The target is YopX protein domain-containing protein.

Target sequence: MNLQIGNKKVTPGQWIVCEMEDGPQITQVEKVIKDTINNKVELWGHWQSKGSIKGDWGCNHIEKCRFATAVEIDDEGWREVFRRKGRIPGQFKTGDWVSDDVYALTVMHQTGNIVTVGIINSNQTYEVAAENLEPLFFKEDMAG

Starting binder: MRKRLLERIKKALPDMIFNPSNPFFAAIIIVLIIILLKGRYENSKDKLTFTLDGKTEEVDVEIIYDGDTVTVKPTHKGKTQTVTFKLIKQ

Co-folded model of the target and the binder:
Amino acid sequence: MNLQIGNKKVTPGQWIVCEMEDGPQITQVEKVIKDTINNKVELWGHWQSKGSIKGDWGCNHIEKCRFATAVEIDDEGWREVFRRKGRIPGQFKTGDWVSDDVYALTVMHQTGNIVTVGIINSNQTYEVAAENLEPLFFKEDMAG
Amino acid sequence: MRKRLLERIKKALPDMIFNPSNPFFAAIIIVLIIILLKGRYENSKDKLTFTLDGKTEEVDVEIIYDGDTVTVKPTHKGKTQTVTFKLIKQ
Repeated sequence: MNLQIGNKKVTPGQWIVCEMEDGPQITQVEKVIKDTINNKVELWGHWQSKGSIKGDWGCNHIEKCRFATAVEIDDEGWREVFRRKGRIPGQFKTGDWVSDDVYALTVMHQTGNIVTVGIINSNQTYEVAAENLEPLFFKEDMAG
Repeated sequence: MRKRLLERIKKALPDMIFNPSNPFFAAIIIVLIIILLKGRYENSKDKLTFTLDGKTEEVDVEIIYDGDTVTVKPTHKGKTQTVTFKLIKQ
């Protein structure tokens, strides 16, 4: 039984991606279990899909997995910012403060993946794909 | 990485309790965000206009740089507050 992906052993704390037919799942591994009966290595953690609000405790077989890239870990961090507020990743609300790395923006409304934003201290507006926006402050964090 | 702006804001304001329903705090945060995105903001007096909770607010701000420190003096309805913070370089 091989506890390795490539030439590197998988240990708890590592970020792993499992490629599934309906899209990738990612976790930070919590347990590595050898199933000696079925000759399988199971990677246990809270597996996250792109649109999930919280991860599902479970496992994937090591043969279906690879180490996450730095970009994938960073994207998961982006999704976690939403999840900590009980939001679906990429879901904004009117009044959120966001940025596209060019301007400080407020969210006016969202239709699907398209977010209409306004430049703070301006009357200019435009559309941005949700994945290109960094949440800065959600409206609920700014309520007094 | 994509998340750098949020972490930079947190480093600049580690202990501030942000209340953007308060126009003073909103103005300070807007100035900080502009500085972080565009680099150094000149010593200036500006007027910020923004919407809080459906209401348009106007806040005059004076911005003063002294080495690595920035002082922001928002004035709203005749009252002025002063906040000083350090810029953390990239």

All structures and effects on binding described here are computed predictions, not laboratory measurements.

## Variant 1

Q: The starting binder is our first template. What happens with valine in place of its Phe18, asparagine in place of Ser21 and valine in place of Thr49?

A: Predicted binding is greatly reduced, and the binder has no reliable placement. In the template, Phe18 rests on target Phe137, Ser21 grazes the target's tail, and Thr49 forms a backbone hydrogen bond with target Asn121. Losing the aromatic ring may matter, but the substitutions are not tested separately.

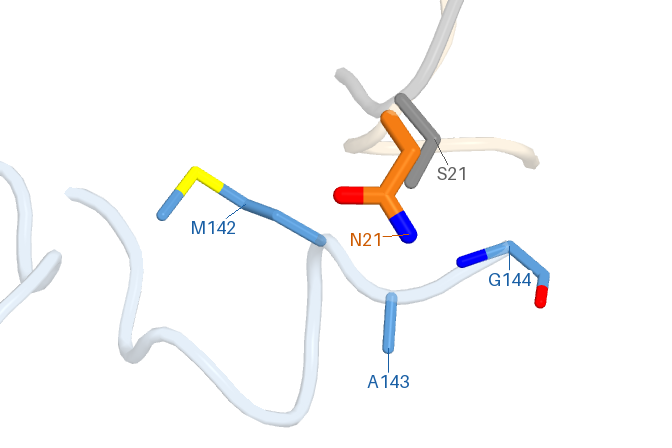
Asparagine (orange) in place of Ser21 (gray), overlaid on the template's pose, near target Met142, Ala143 and Gly144 (blue). In every panel, a dashed line is a polar contact in that particular model; only those that persist from model to model count as bonds in the text.

## Variant 2

Q: What about threonine in place of Leu5 and valine in place of Ile29?

A: Predicted binding is sharply reduced, with no dependable pose. Leu5, in the binder's first helix, normally meets target Leu136, while Ile29, in the second, meets target Phe137. Shorter side chains probably cover this hydrophobic patch less well.

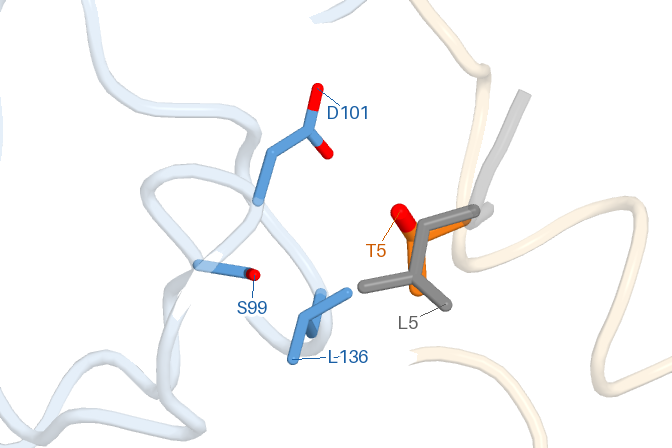
Threonine in place of Leu5, with target Ser99, Asp101 and Leu136.

## Variant 3

Q: How does the binder fare with glutamate in place of both Lys11 and Lys79?

A: Predicted binding is improved, and this becomes the template. Neither position, in the first helix or the fourth strand, touches the target steadily before or after. Binder Arg2 even loses its salt bridge to target Asp75 and its contacts with target Trp78 and Glu131, so the contacts do not explain the gain.

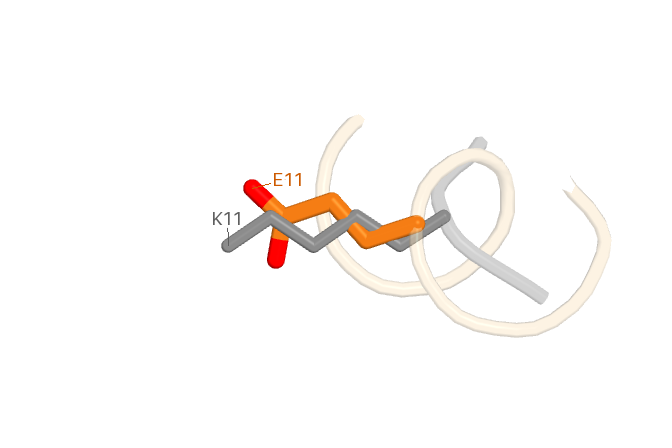
Glutamate in place of Lys11, with no target residue close enough to draw.

## Variant 4

Q: What follows from glycine in place of Ser21, arginine in place of Lys47 and lysine in place of Ile88?

A: Predicted binding is essentially unchanged, and the template stays. Gly21 brushes target Met142, either side chain at position 47 only grazes target Asn121, and position 88 makes no lasting contact.

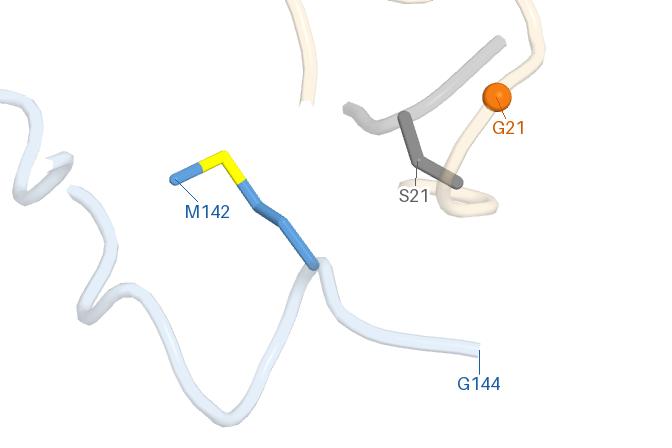
Glycine in place of Ser21, near target Met142 and Gly144.

## Variant 5

Q: Suppose we have alanine in place of Leu5, asparagine in place of Ile29 and methionine in place of Ile30?

A: Predicted binding is greatly reduced, and no convincing complex emerges. In the template, Leu5 covers target Leu136, Ile29 lies against target Trp97 and Phe137, and Ile30 against target Trp97 and Ile120. Small alanine and polar asparagine seem poor partners for this oily surface, though methionine may contribute too.

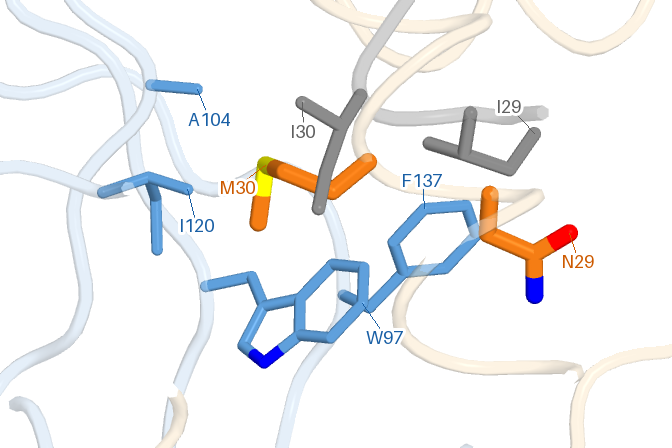
Methionine in place of Ile30 and asparagine in place of Ile29, with target Trp97, Ala104, Ile120 and Phe137.

## Variant 6

Q: What comes of threonine in place of Ala26, tyrosine in place of Leu37 and phenylalanine in place of Leu48?

A: The result is strongly reduced predicted binding, without a trustworthy pose. Beforehand, Ala26 touches target Trp97, Leu37 sits against target Asp101 and Tyr103, and Leu48 meets target Asn121. Each replacement is larger, so crowding is a possible cause.

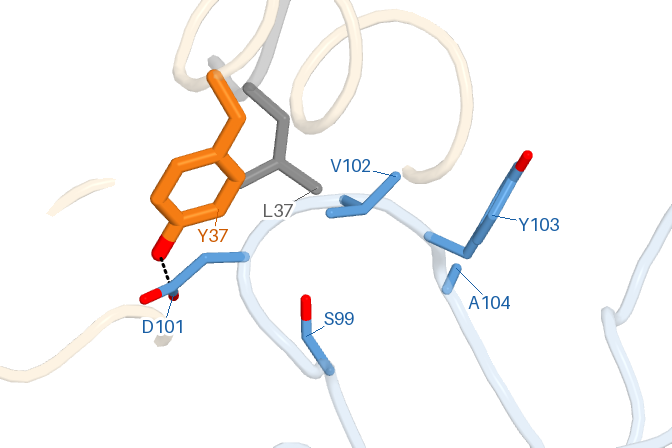
Tyrosine in place of Leu37, with target Asp101, Val102, Tyr103 and Ala104.

## Variant 7

Q: And arginine in place of Leu6, serine in place of Pro14 and glutamate in place of Asp46?

A: Predicted binding is greatly improved, and all three enter the template. Where Leu6 touched target Phe137, Arg6 lies along target Val81 and Glu134, making a backbone hydrogen bond to the latter. Its long, positively charged side chain plausibly suits a site that is partly oily and partly acidic.

Nearby, binder Arg4 trades a hydrogen bond to the backbone of target Asp74 for a salt bridge with that residue. Binder Ile9 gains target Leu136, while Leu48 loosens from target Asn121. Positions 14 and 46 make no steady contact, but removing a helical proline could also help.

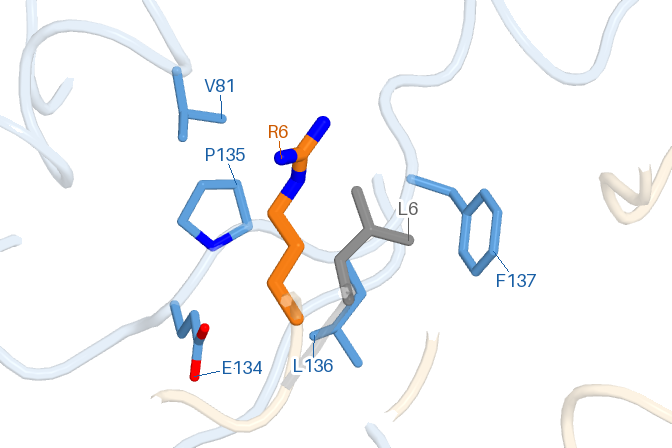
Arginine in place of Leu6, with target Val81, Glu134, Leu136 and Phe137.

## Variant 8

Q: What would you expect from serine in place of Pro20 and tryptophan in place of Ser21?

A: Predicted binding is heavily reduced, leaving the binder's position uncertain. In the template, Pro20 nestles among target Trp97, Phe137 and Met142, while Ser21 just reaches that methionine. The loop may miss proline's rigid, nonpolar ring, or struggle to accommodate tryptophan.

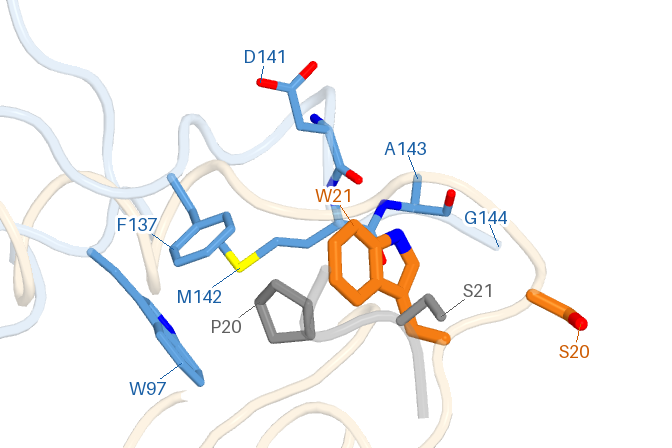
Serine in place of Pro20 and tryptophan in place of Ser21, overlaid on the template's pose, near target Trp97, Phe137 and Met142.

## Variant 9

Q: How about methionine in place of Ala26 and valine in place of Leu37?

A: Predicted binding is greatly reduced. Met26 keeps alanine's contact with target Trp97, while Val37 holds target Asp101 and Val102 but loses Tyr103. Binder Arg6 also stops resting on target Glu134. These losses may outweigh the new contacts of binder Ile9 and Phe18 with target Phe137.

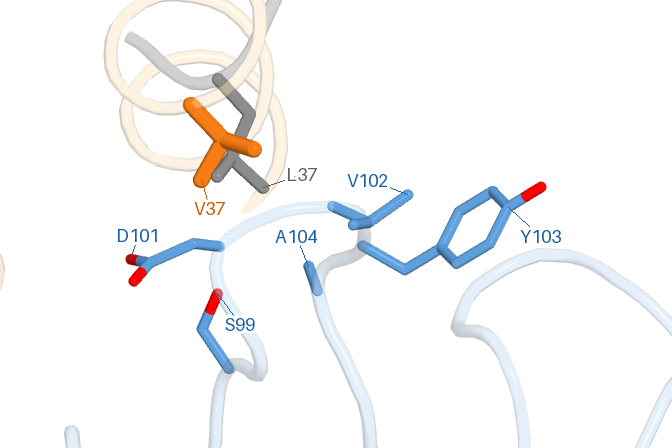
Valine in place of Leu37, with target Asp101, Val102 and Tyr103.

## Variant 10

Q: What happens with glutamate in place of Ser21 and histidine in place of Leu48?

A: This pair leaves predicted binding much reduced. Both positions engage more closely: Glu21 leans on target Met142, and His48 hydrogen-bonds to target Asn121. However, binder Thr49 loses its backbone hydrogen bond to that asparagine, and Leu37 loses target Val102. The new contacts may displace more useful ones.

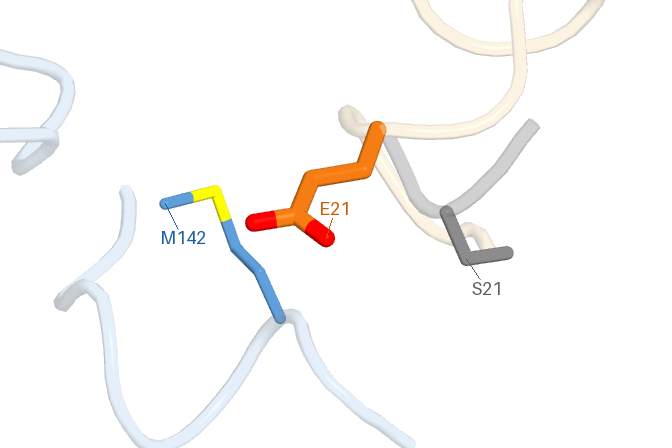
Glutamate in place of Ser21 beside target Met142, with the template overlaid on the new pose.

## Variant 11

Q: What of isoleucine in place of Arg4, tyrosine in place of Ala26 and alanine in place of Ile29?

A: Predicted binding is sharply reduced, and no credible arrangement is found. Isoleucine cannot reproduce Arg4's salt bridge to target Asp74. Tyrosine adds bulk beside target Trp97, and alanine removes most of the side chain covering target Trp97 and Phe137. Any of these could be responsible.

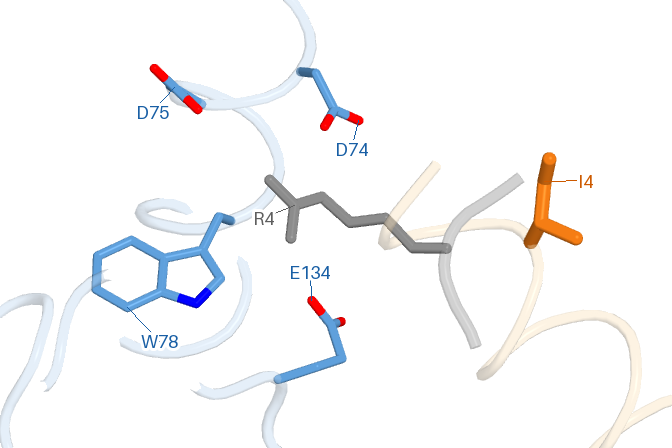
Isoleucine in place of Arg4, with target Asp74, Asp75, Trp78 and Glu134.

## Variant 12

Q: Where do arginine in place of Lys47 and phenylalanine in place of Leu48 lead?

A: Predicted binding is reduced. Position 47 still grazes target Asn121, while Phe48 presses against it more fully than leucine did. Since Arg47 was tolerated in variant 4, phenylalanine is the likelier cause, although the backgrounds differ.

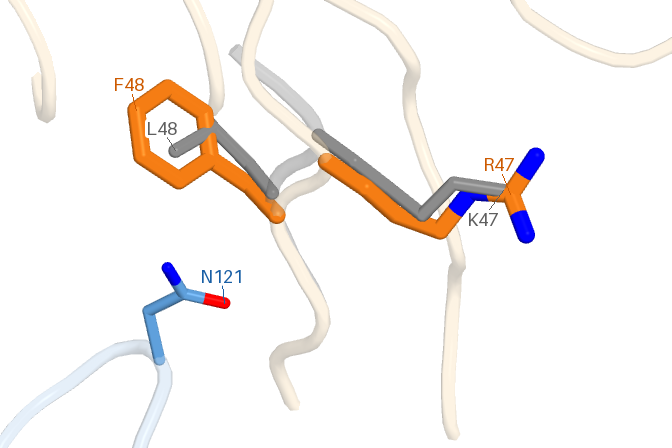
Phenylalanine in place of Leu48 and arginine in place of Lys47, beside target Asn121.

## Variant 13

Q: What is the effect of arginine in place of Ala26 and valine in place of Leu48?

A: Predicted binding is improved, and both substitutions join the template. Arg26 keeps the contact with target Trp97 and adds a hydrogen bond to the backbone of target Met142. Arginine can lay its stem on a ring while its tip donates a hydrogen bond, which may be the advantage. Val48, like leucine, only skims target Asn121, though its share is not isolated. Binder Ile9 and Phe18 also gain target Phe137, and Phe18 reaches target Met142.

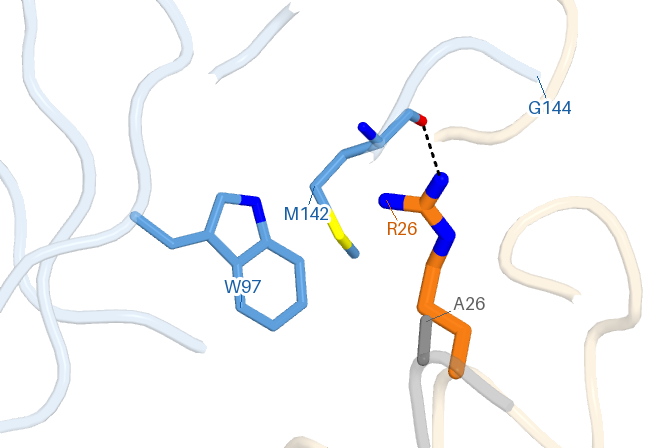
Arginine in place of Ala26, with target Trp97, Met142 and Gly144.

## Variant 14

Q: Suppose there is phenylalanine in place of Met1, isoleucine in place of Phe18 and proline in place of Leu52?

A: Here predicted binding is reduced. Position 1 leaves target Asp74, Ile18 keeps target Phe137 but loses Met142, and position 52 no longer brushes target Gly144. Binder Arg26 also loses its hydrogen bond. Proline may distort the first strand, and new contacts from binder Phe50 to target Trp97 and Thr106 apparently do not compensate.

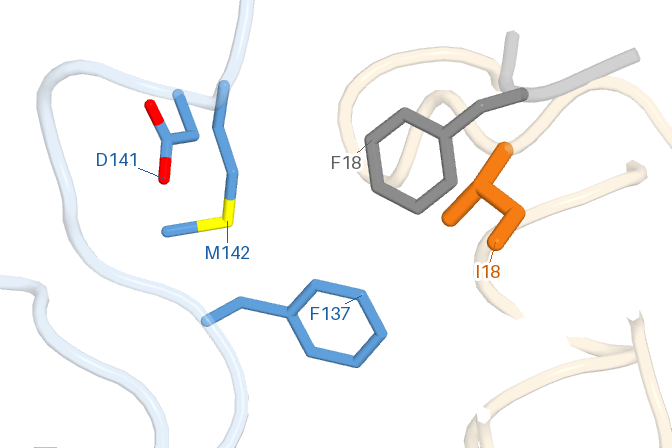
Isoleucine in place of Phe18, with target Phe137, Asp141 and Met142.

## Variant 15

Q: How do asparagine in place of Leu5 and lysine in place of Leu37 fare?

A: Predicted binding is greatly reduced, with no reliable pose. In the template, Leu5 covers target Leu136, and Leu37 spans target Asp101 through Ala104. Burying polar groups there is probably costly, even with that aspartate near the lysine.

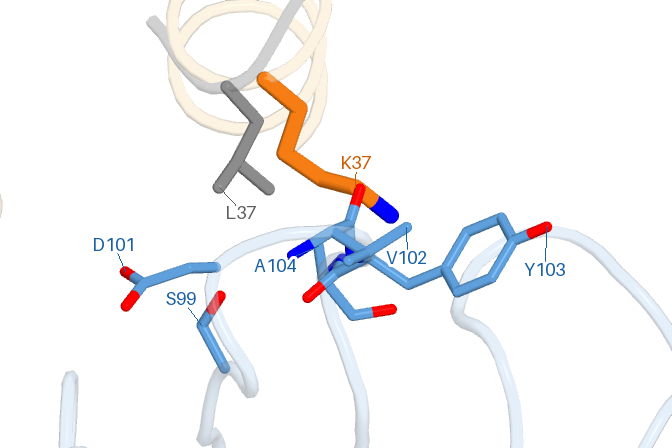
Lysine in place of Leu37, overlaid on the template's pose, near target Asp101, Val102, Tyr103 and Ala104.

## Variant 16

Q: What about glutamine in place of Arg6 and leucine in place of Phe18?

A: Together they give strongly reduced predicted binding. Gln6 retains target Leu136 but loses target Val81 and Glu134, while Leu18 slips away from target Phe137 and Met142. Both replacements may lack the necessary reach.

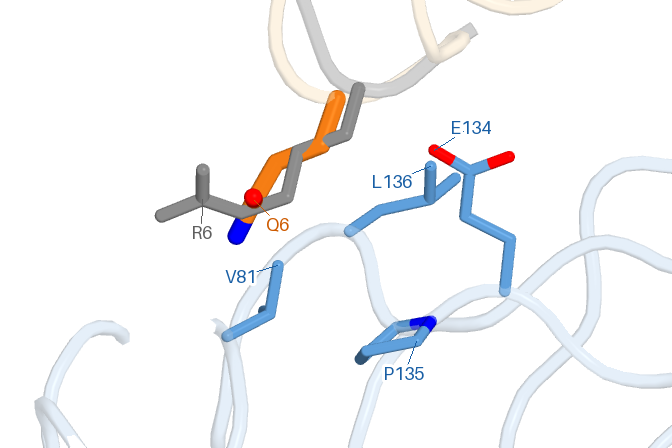
Glutamine in place of Arg6, with target Val81, Glu134 and Leu136.

## Variant 17

Q: What happens with lysine in place of Arg6 and arginine in place of Lys10?

A: Predicted binding is reduced. Lys6 keeps target Val81 and Leu136 and hydrogen-bonds to the latter's backbone, but loses target Glu134. Position 10 has no steady contact either way, suggesting that positive charge alone does not replace arginine at position 6.

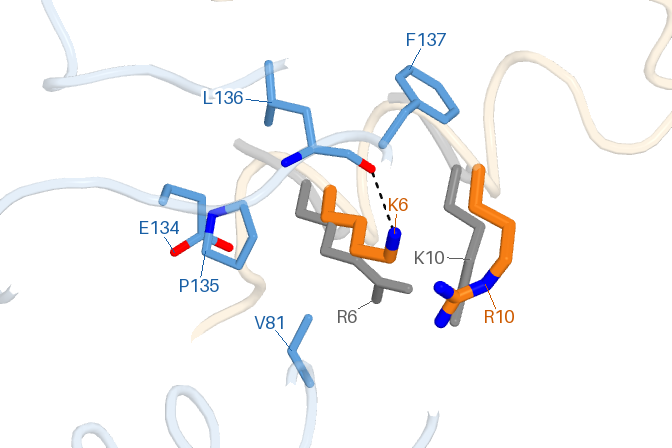
Lysine in place of Arg6 and arginine in place of Lys10, with target Val81, Glu134 and Leu136.

## What the target asks of a binder

The best design is variant 13, with predicted binding greatly improved over the start. It carries Arg6, Glu11, Ser14, Arg26, Glu46, Val48 and Glu79.

Final binder: MRKRLRERIKEALSDMIFNPSNPFFRAIIIVLIIILLKGRYENSKEKVTFTLDGKTEEVDVEIIYDGDTVTVKPTHKGETQTVTFKLIKQ

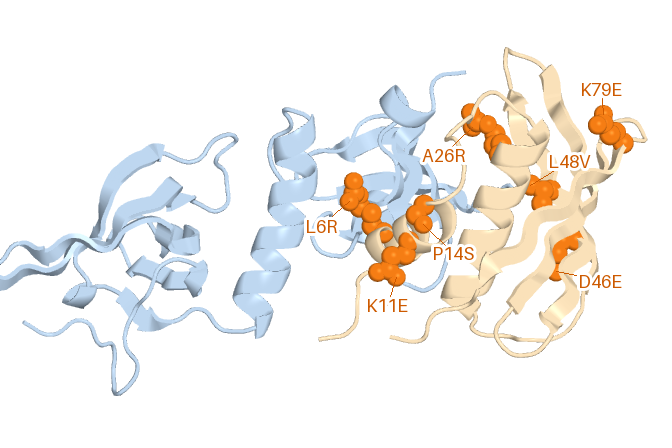
The final complex, with the target pale blue, the binder pale orange and the substituted side chains as orange spheres.

The predictions favor a hydrophobic center: binder Leu5, Ile9, Ile29, Ile30 and Ile33 over the patch formed by target Trp97, Leu136 and Phe137. Binder Phe18 and Pro20 extend it to target Met142, and Leu37 fits the target loop around Tyr103. Around this center, they favor arginines at binder positions 4, 6 and 26, reaching target Asp74, Glu134 and the Met142 backbone respectively, along with backbone hydrogen bonds from binder Lys47 and Thr49 to target Asn121.

They disfavor smaller or polar side chains at binder positions 5, 18, 29 and 37, shorter replacements for Arg6, and rings at position 48. Because the substitutions always come in groups, these preferences for individual positions remain inferences.